User: How does a nanobody hold on to a surface where hydrophobic side chains lie among many acidic ones? It has to cover the greasy parts without stranding charges away from water. My target is a PqqD family protein from Bacillaceae.

Target sequence: MKKKIYILKKDIFFDKNPEGIFILSPKGETLILDDEVAMVIWKEFNENSHLTNENLVGKLLIDFNLDVTFKERVENDVTRFFAELLNHGLIEEREYELHESIH

Starting nanobody: EVQLVESGGGLVQAGGSLRLFCAASGFTVSTYTMAWLRQAPGKRREWVATILRSGGTLYADSVKDRFTISRDNAKNTVSLQMNSLKPEDTAIYFCARMDNYIVTPKEENFDYWGQGTQVTVSS

Folding the sequences together gives this model.
Amino acid sequence: MKKKIYILKKDIFFDKNPEGIFILSPKGETLILDDEVAMVIWKEFNENSHLTNENLVGKLLIDFNLDVTFKERVENDVTRFFAELLNHGLIEEREYELHESIH
Amino acid sequence: EVQLVESGGGLVQAGGSLRLFCAASGFTVSTYTMAWLRQAPGKRREWVATILRSGGTLYADSVKDRFTISRDNAKNTVSLQMNSLKPEDTAIYFCARMDNYIVTPKEENFDYWGQGTQVTVSS
Repeated sequence: MKKKIYILKKDIFFDKNPEGIFILSPKGETLILDDEVAMVIWKEFNENSHLTNENLVGKLLIDFNLDVTFKERVENDVTRFFAELLNHGLIEEREYELHESIH
Repeated sequence: EVQLVESGGGLVQAGGSLRLFCAASGFTVSTYTMAWLRQAPGKRREWVATILRSGGTLYADSVKDRFTISRDNAKNTVSLQMNSLKPEDTAIYFCARMDNYIVTPKEENFDYWGQGTQVTVSS
């Protein structure tokens, strides 16, 4: 079974101010996170060597006091945000296959 | 149904002021990043100002210190106060909603637009 992990690109500069988190992209563009959940996810990337979709969704359900009926919605939101982060070159996606080689 | 309706446009002399309004329905303006854009005759649509979900504001260099974007959550409206108007500010002004987690003020990632309101600045 394949497992995806996500890693923050090296040397991404950002500044937190009252209007949001201002990020300098690798392409030299200023990007802004002004959504509360997006800012929490950005913090998680900066505090961990990597994230998985599963672990992040679990943490968001807890942090925002959401029961399991919200899981699919949170998964969709995380997937959308990761796609935006990938598109701007802010994170990398890597696949690790969980298997045991026999022969 | 999501709708954005602009109003407040008109004819004004150079150096004058106008206030534009954007009435939103079908969603709450404070939960989205909202923007004003404009399109002059024969030109591409150009970003003017953005109000972030946080209430923070951003402006194009050409309008900085002359224009002020604001939001009235009780009326569910976004406004653009335009002062010290110049003939080059003549355009159709559009209110727009952004549906992205990452805000890129100069890029056009807007999912809904109004029909626009004409602003004409005479010399």

Advisor: The site spans strand residues such as L31, I32 and L33, loop residues E19, D34 and D35, and a helical face running from D77 to H88. The nanobody meets it mainly through CDR2 and CDR3. Numbering is sequential along each chain and follows no antibody scheme. All structures and outcomes here are computed, so experiments might show something different.

User: Briefly, what about Y101→H and binding?

Advisor: It impairs predicted binding. In CDR3, Y101 lies against the target's D35, R80, F81 and E84 and hydrogen-bonds to D77. Histidine keeps the F81 contact and the backbone hydrogen bond to E84, touches A38 and bonds to D35, but gives up D77 and the packing against R80 and E84. The smaller, more polar ring probably fills this space less well.

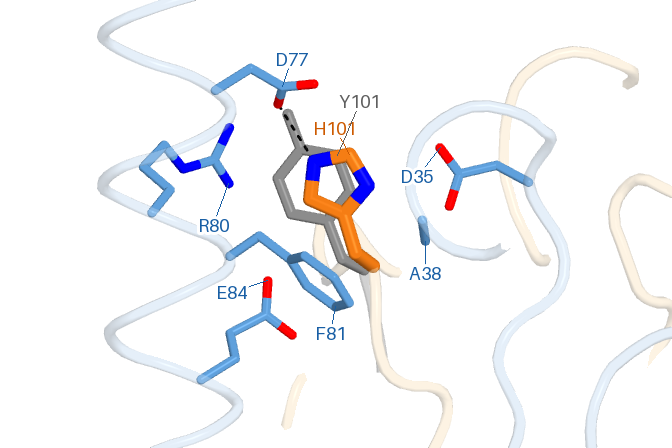
Y101→H, with the old side chain in gray, the new one in orange, and target residues including D35, D77 and F81 in blue. The close-ups each come from a single predicted structure, whose polar contacts are dashed; the discussion ignores those that don't recur across predictions.

User: What does I102→A do to binding?

Advisor: It greatly weakens predicted binding. This CDR3 isoleucine nestles among the target's L31, L33, F81, E84, L85 and H88, with its backbone hydrogen-bonded to E84. The alanine variant cannot be placed reliably on the target. A lone methyl group presumably leaves this largely hydrophobic pocket underfilled.

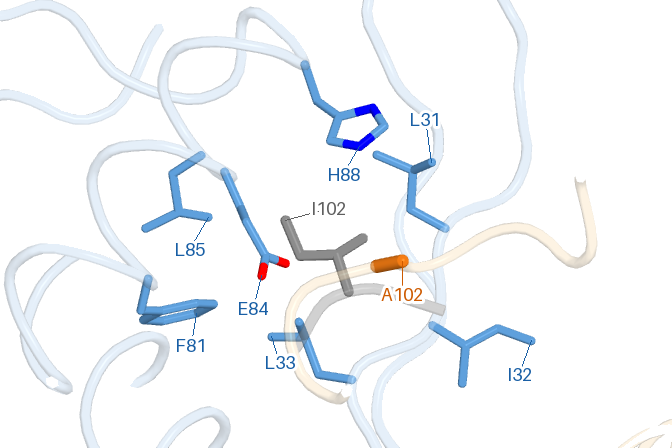
I102→A overlaid on the earlier pose, with target residues including L31, L33, F81 and L85.

User: Does L52→V weaken the interaction between binder and target?

Advisor: Yes, the modelled interaction weakens sharply. L52 in CDR2 rests on the target's I32 and D34, and with valine no dependable binding arrangement emerges. Valine is still hydrophobic, but it is shorter and branches closer to the backbone, so it may not fit the same surface.

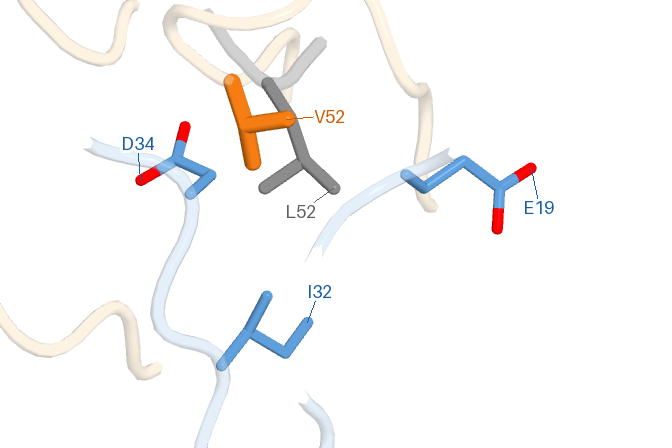
L52→V beside target residues E19, I32 and D34.

User: Is R53→N an upgrade?

Advisor: No, a predicted downgrade. R53 in CDR2 lies along the target's D34 and D35 and forms a salt bridge with D34. Asparagine keeps only the backbone hydrogen bond to D34. The binder's S54 gains a backbone bond to D34 but stops packing against target E19, while binder T33 loses its bond to D34 and L52 its contact with target I32. Removing a positive charge from this acidic loop seems to unsettle the neighbours too.

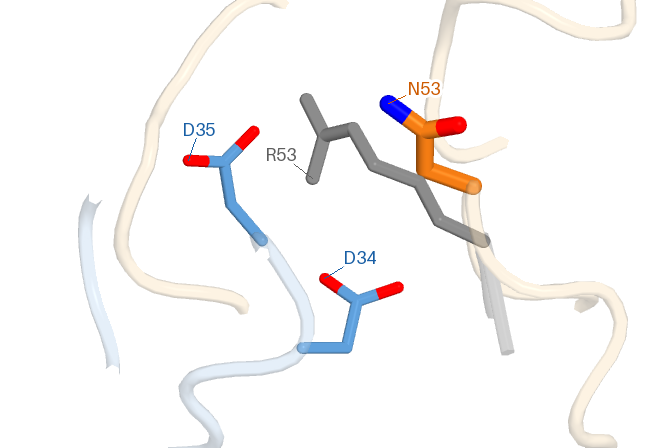
R53→N with target residues D34 and D35.

User: In short, how does L52→I affect binding?

Advisor: It severely impairs predicted binding. Leucine's contacts with target I32 and D34 give way to a complex too uncertain to interpret. Since the two side chains are isomers, shape is the likely issue: isoleucine, like valine, branches at its first side-chain carbon.

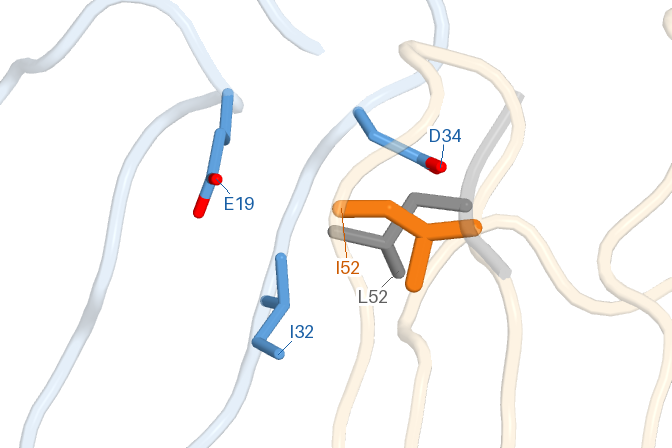
L52→I near target residues E19, I32 and D34.

User: What happens to binding with I102→N?

Advisor: It is predicted to become far weaker. Isoleucine bridges the target's strand residues L31 and L33 and helical residues F81 and L85, whereas the asparagine variant finds no convincing placement. An amide there would probably shed water without finding enough hydrogen-bond partners.

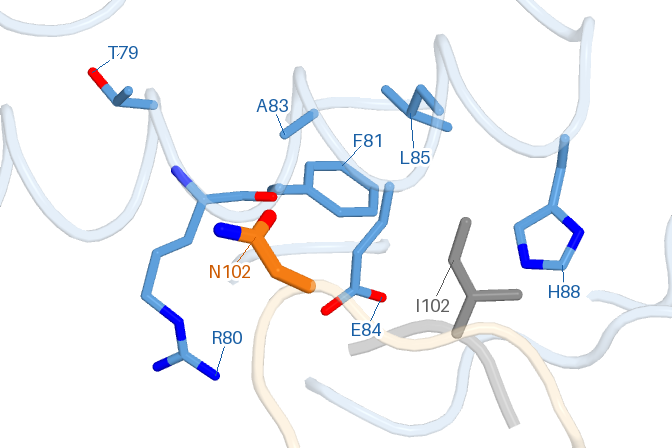
I102→N overlaid on the earlier pose, with target residues including F81, E84, L85 and H88.

User: Does T33→V weaken the interaction?

Advisor: No, the modelled interaction tightens, and this variant becomes the running best. The binder's T33, in CDR1, hydrogen-bonds to target D34. Valine replaces the hydroxyl with a methyl and only grazes that aspartate. The contacts do not explain the gain, though the original bond may not have repaid the cost of taking its partners out of water.

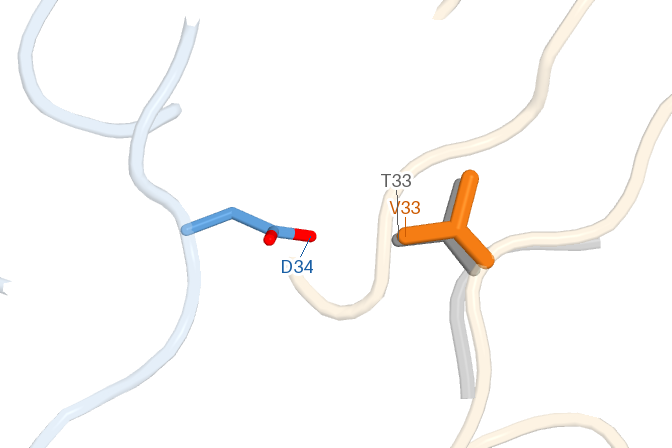
T33→V next to target residue D34.

User: Is Y101→W an upgrade on that?

Advisor: No, it is computed to be a downgrade. Tyrosine contacts the target's D35, A38, D77, R80, F81 and E84. Tryptophan bonds to D35 and reaches V37 and I41, but leaves R80 and E84 and loses the hydrogen bond to D77. The binder's N100 also stops packing against E84, and I102 loses its backbone bond to it. The larger ring appears to draw CDR3 away from that glutamate.

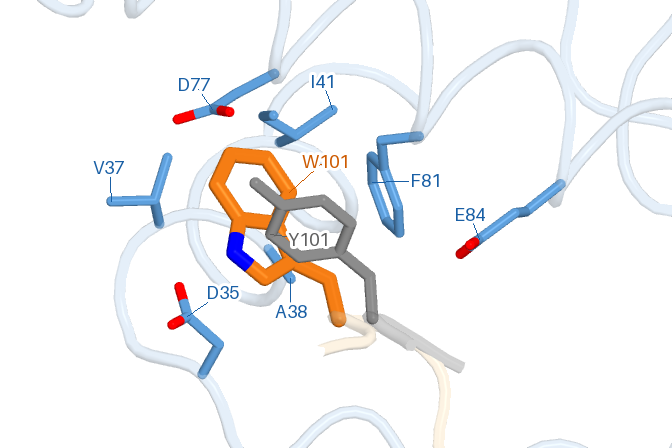
Y101→W among target residues including D35, V37, I41, F81 and E84.

User: Briefly, V103→E and binding?

Advisor: Predicted binding suffers badly. V103 in CDR3 sits against target I32, and their backbones share a hydrogen bond. With glutamate, no trustworthy complex is obtained. The backbone could in principle still pair, so the likelier trouble is a charge placed against a hydrophobic residue on an already acidic surface.

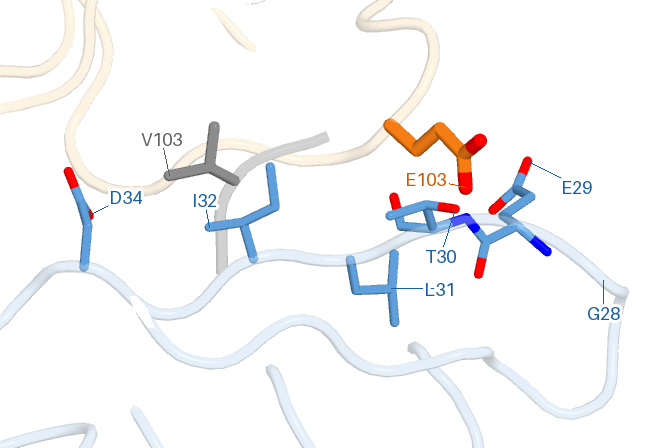
V103→E overlaid on the earlier pose, with target residues including E29, I32 and D34.

User: What does K106→I do to binding?

Advisor: It weakens predicted binding greatly. K106 in CDR3 has no persistent target contact in the running best, yet the isoleucine variant has no well-defined position on the target. The contacts offer no explanation. Lost long-range attraction or an altered loop shape are possibilities.

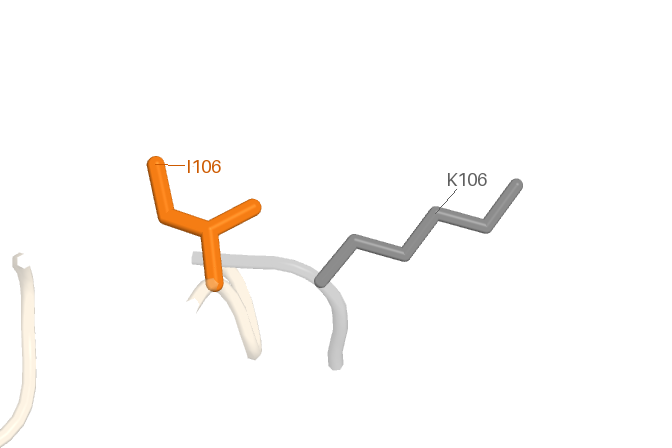
K106→I overlaid on the earlier pose, with no target residue near enough to draw.

User: Does L52→H loosen the interaction?

Advisor: Yes, by a wide margin in the prediction. In the running best, leucine leans on target D34, while the histidine variant's placement is unresolved. A flat, polar ring seems no better a stand-in than valine or isoleucine, which suggests a need for leucine's particular shape.

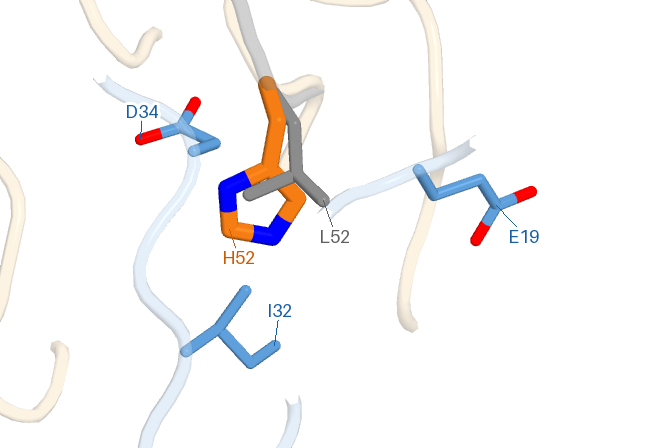
L52→H overlaid on the earlier pose, beside target residues E19, I32 and D34.

User: Would Y101→G be an upgrade?

Advisor: No, a large predicted downgrade. Glycine removes the whole ring that spans the target from D35 and A38 to F81 and E84, and no reliable bound structure remains. The vacated space and a more flexible CDR3 could both contribute.

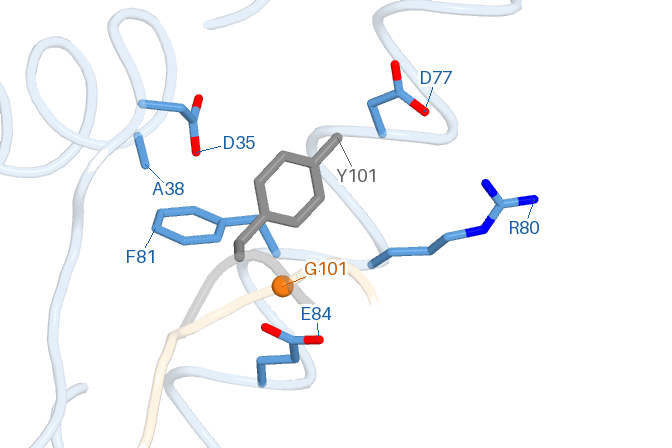
Y101→G with target residues D35, A38, D77, R80, F81 and E84.

User: N100→A and binding?

Advisor: No notable predicted effect, so the running best keeps asparagine. N100 in CDR3 rests against target E84, whereas alanine just brushes R80 and E84. The amide apparently contributes little.

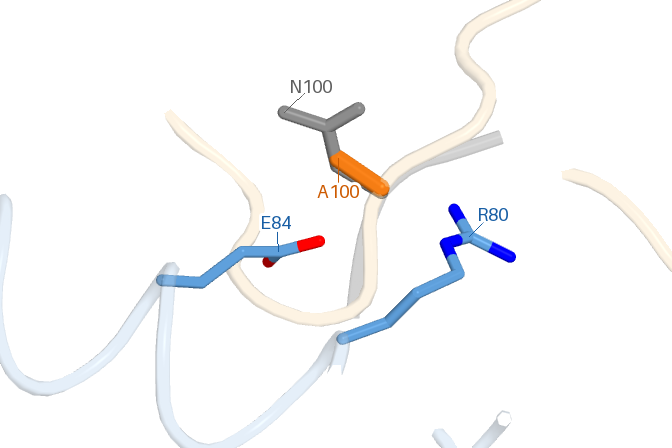
N100→A beside target residues R80 and E84.

User: What does S54→T do to binding?

Advisor: It strengthens predicted binding and joins T33→V in the running best. S54 in CDR2 touches target E19 and hydrogen-bonds to its backbone. Threonine preserves both interactions and also packs against target D34. Its extra methyl plausibly fills a small gap while the hydroxyl keeps its partner.

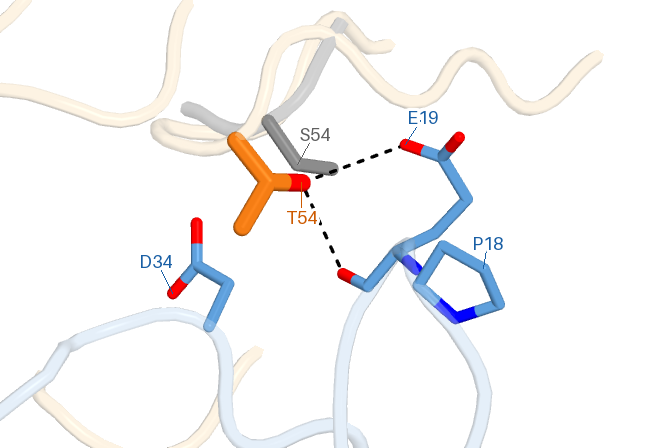
S54→T with target residues P18, E19 and D34.

User: Does V33→R weaken the interaction?

Advisor: Yes, the computed interaction weakens, so valine stays. Where valine hardly reaches target D34, arginine forms a salt bridge with it and bonds to the backbone of target I32. Meanwhile, the binder's Y101 gains contacts with target I32 and L33 but leaves R80. Binder D99 loses its backbone bond to R80, and N100 its contact with target E84. The disturbance of CDR3 along the helix seems to outweigh the new bonds.

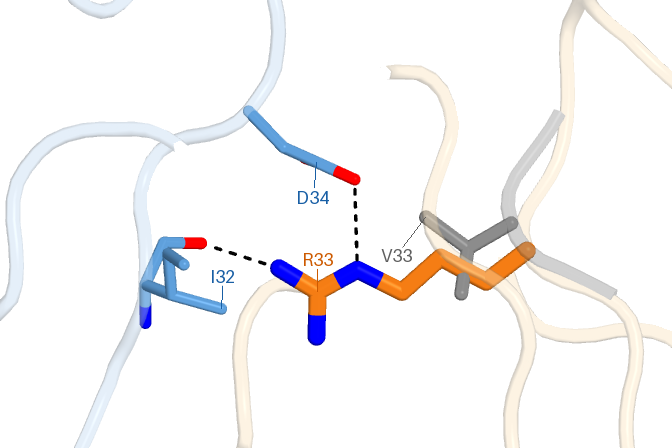
V33→R near target residues I32 and D34.

User: Is P105→Q an upgrade?

Advisor: Yes, a predicted upgrade, and it is carried into the running best. Proline at this CDR3 position only skims target I32, and glutamine is similarly light on T30 and I32. Nearby, however, the binder's K106 gains a salt bridge with target E29, and binder E107 no longer sits close to that like charge. Replacing proline may free the loop to arrange its charges better.

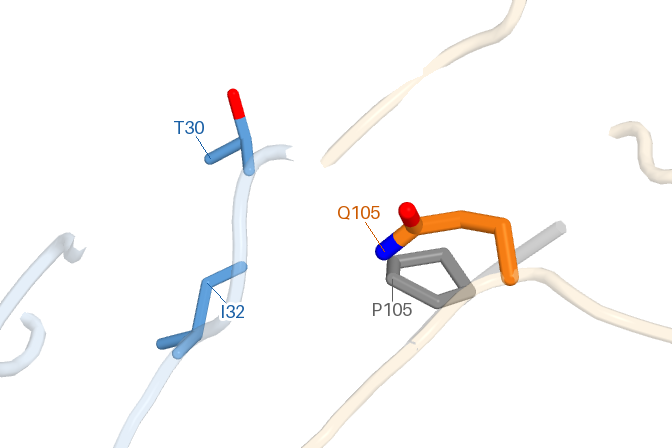
P105→Q beside target residues T30 and I32.

User: Briefly, Y101→F and binding?

Advisor: Predicted binding holds about steady, and tyrosine is retained. Phenylalanine keeps the packing against target D35, A38, R80, F81 and E84, along with the backbone bond to E84. It touches D77 without hydrogen-bonding to it. Set beside histidine, tryptophan and glycine, this suggests that the six-membered ring matters more than the hydroxyl.

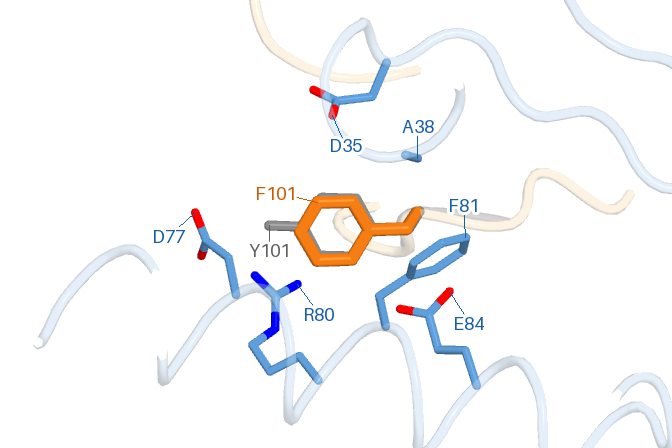
Y101→F among target residues D35, A38, D77, R80, F81 and E84.

User: Which variant is best overall?

Advisor: The one carrying T33→V + S54→T + P105→Q. Its predicted binding is far better than the starting nanobody's, and its interface is modelled with confidence.

Final sequence: EVQLVESGGGLVQAGGSLRLFCAASGFTVSTYVMAWLRQAPGKRREWVATILRTGGTLYADSVKDRFTISRDNAKNTVSLQMNSLKPEDTAIYFCARMDNYIVTQKEENFDYWGQGTQVTVSS

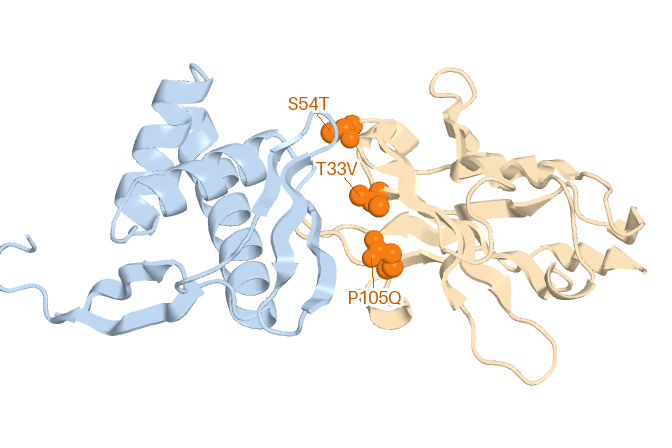
The whole final complex, with the target in pale blue, the binder in pale orange, and the side chains from T33→V + S54→T + P105→Q as orange spheres.

User: What does this target want from a binder?

Advisor: The predictions favor a closely fitted hydrophobic core in CDR3: tyrosine or phenylalanine at 101, isoleucine at 102 in the pocket between strand and helix, and valine at 103 against target I32. Backbone hydrogen bonds to target E84 and I32 anchor that stretch. In CDR2, they favor leucine specifically at 52 and threonine over serine at 54.

Around the core, they favor complementary charges, with the binder's R53, D99 and K106 facing the target's D34, R80 and E29 respectively, although no variant tests D99. Glutamine is preferred to proline at binder position 105, valine does best of the residues tried at 33, and 100 tolerates alanine.

They argue against shrinking the core side chains, putting polar or charged groups at 102 or 103, enlarging the ring at 101, reshaping L52, or removing the positive charges at 53 and 106. Even an added salt bridge is not expected to help if it comes at the cost of CDR3's contacts with the helix.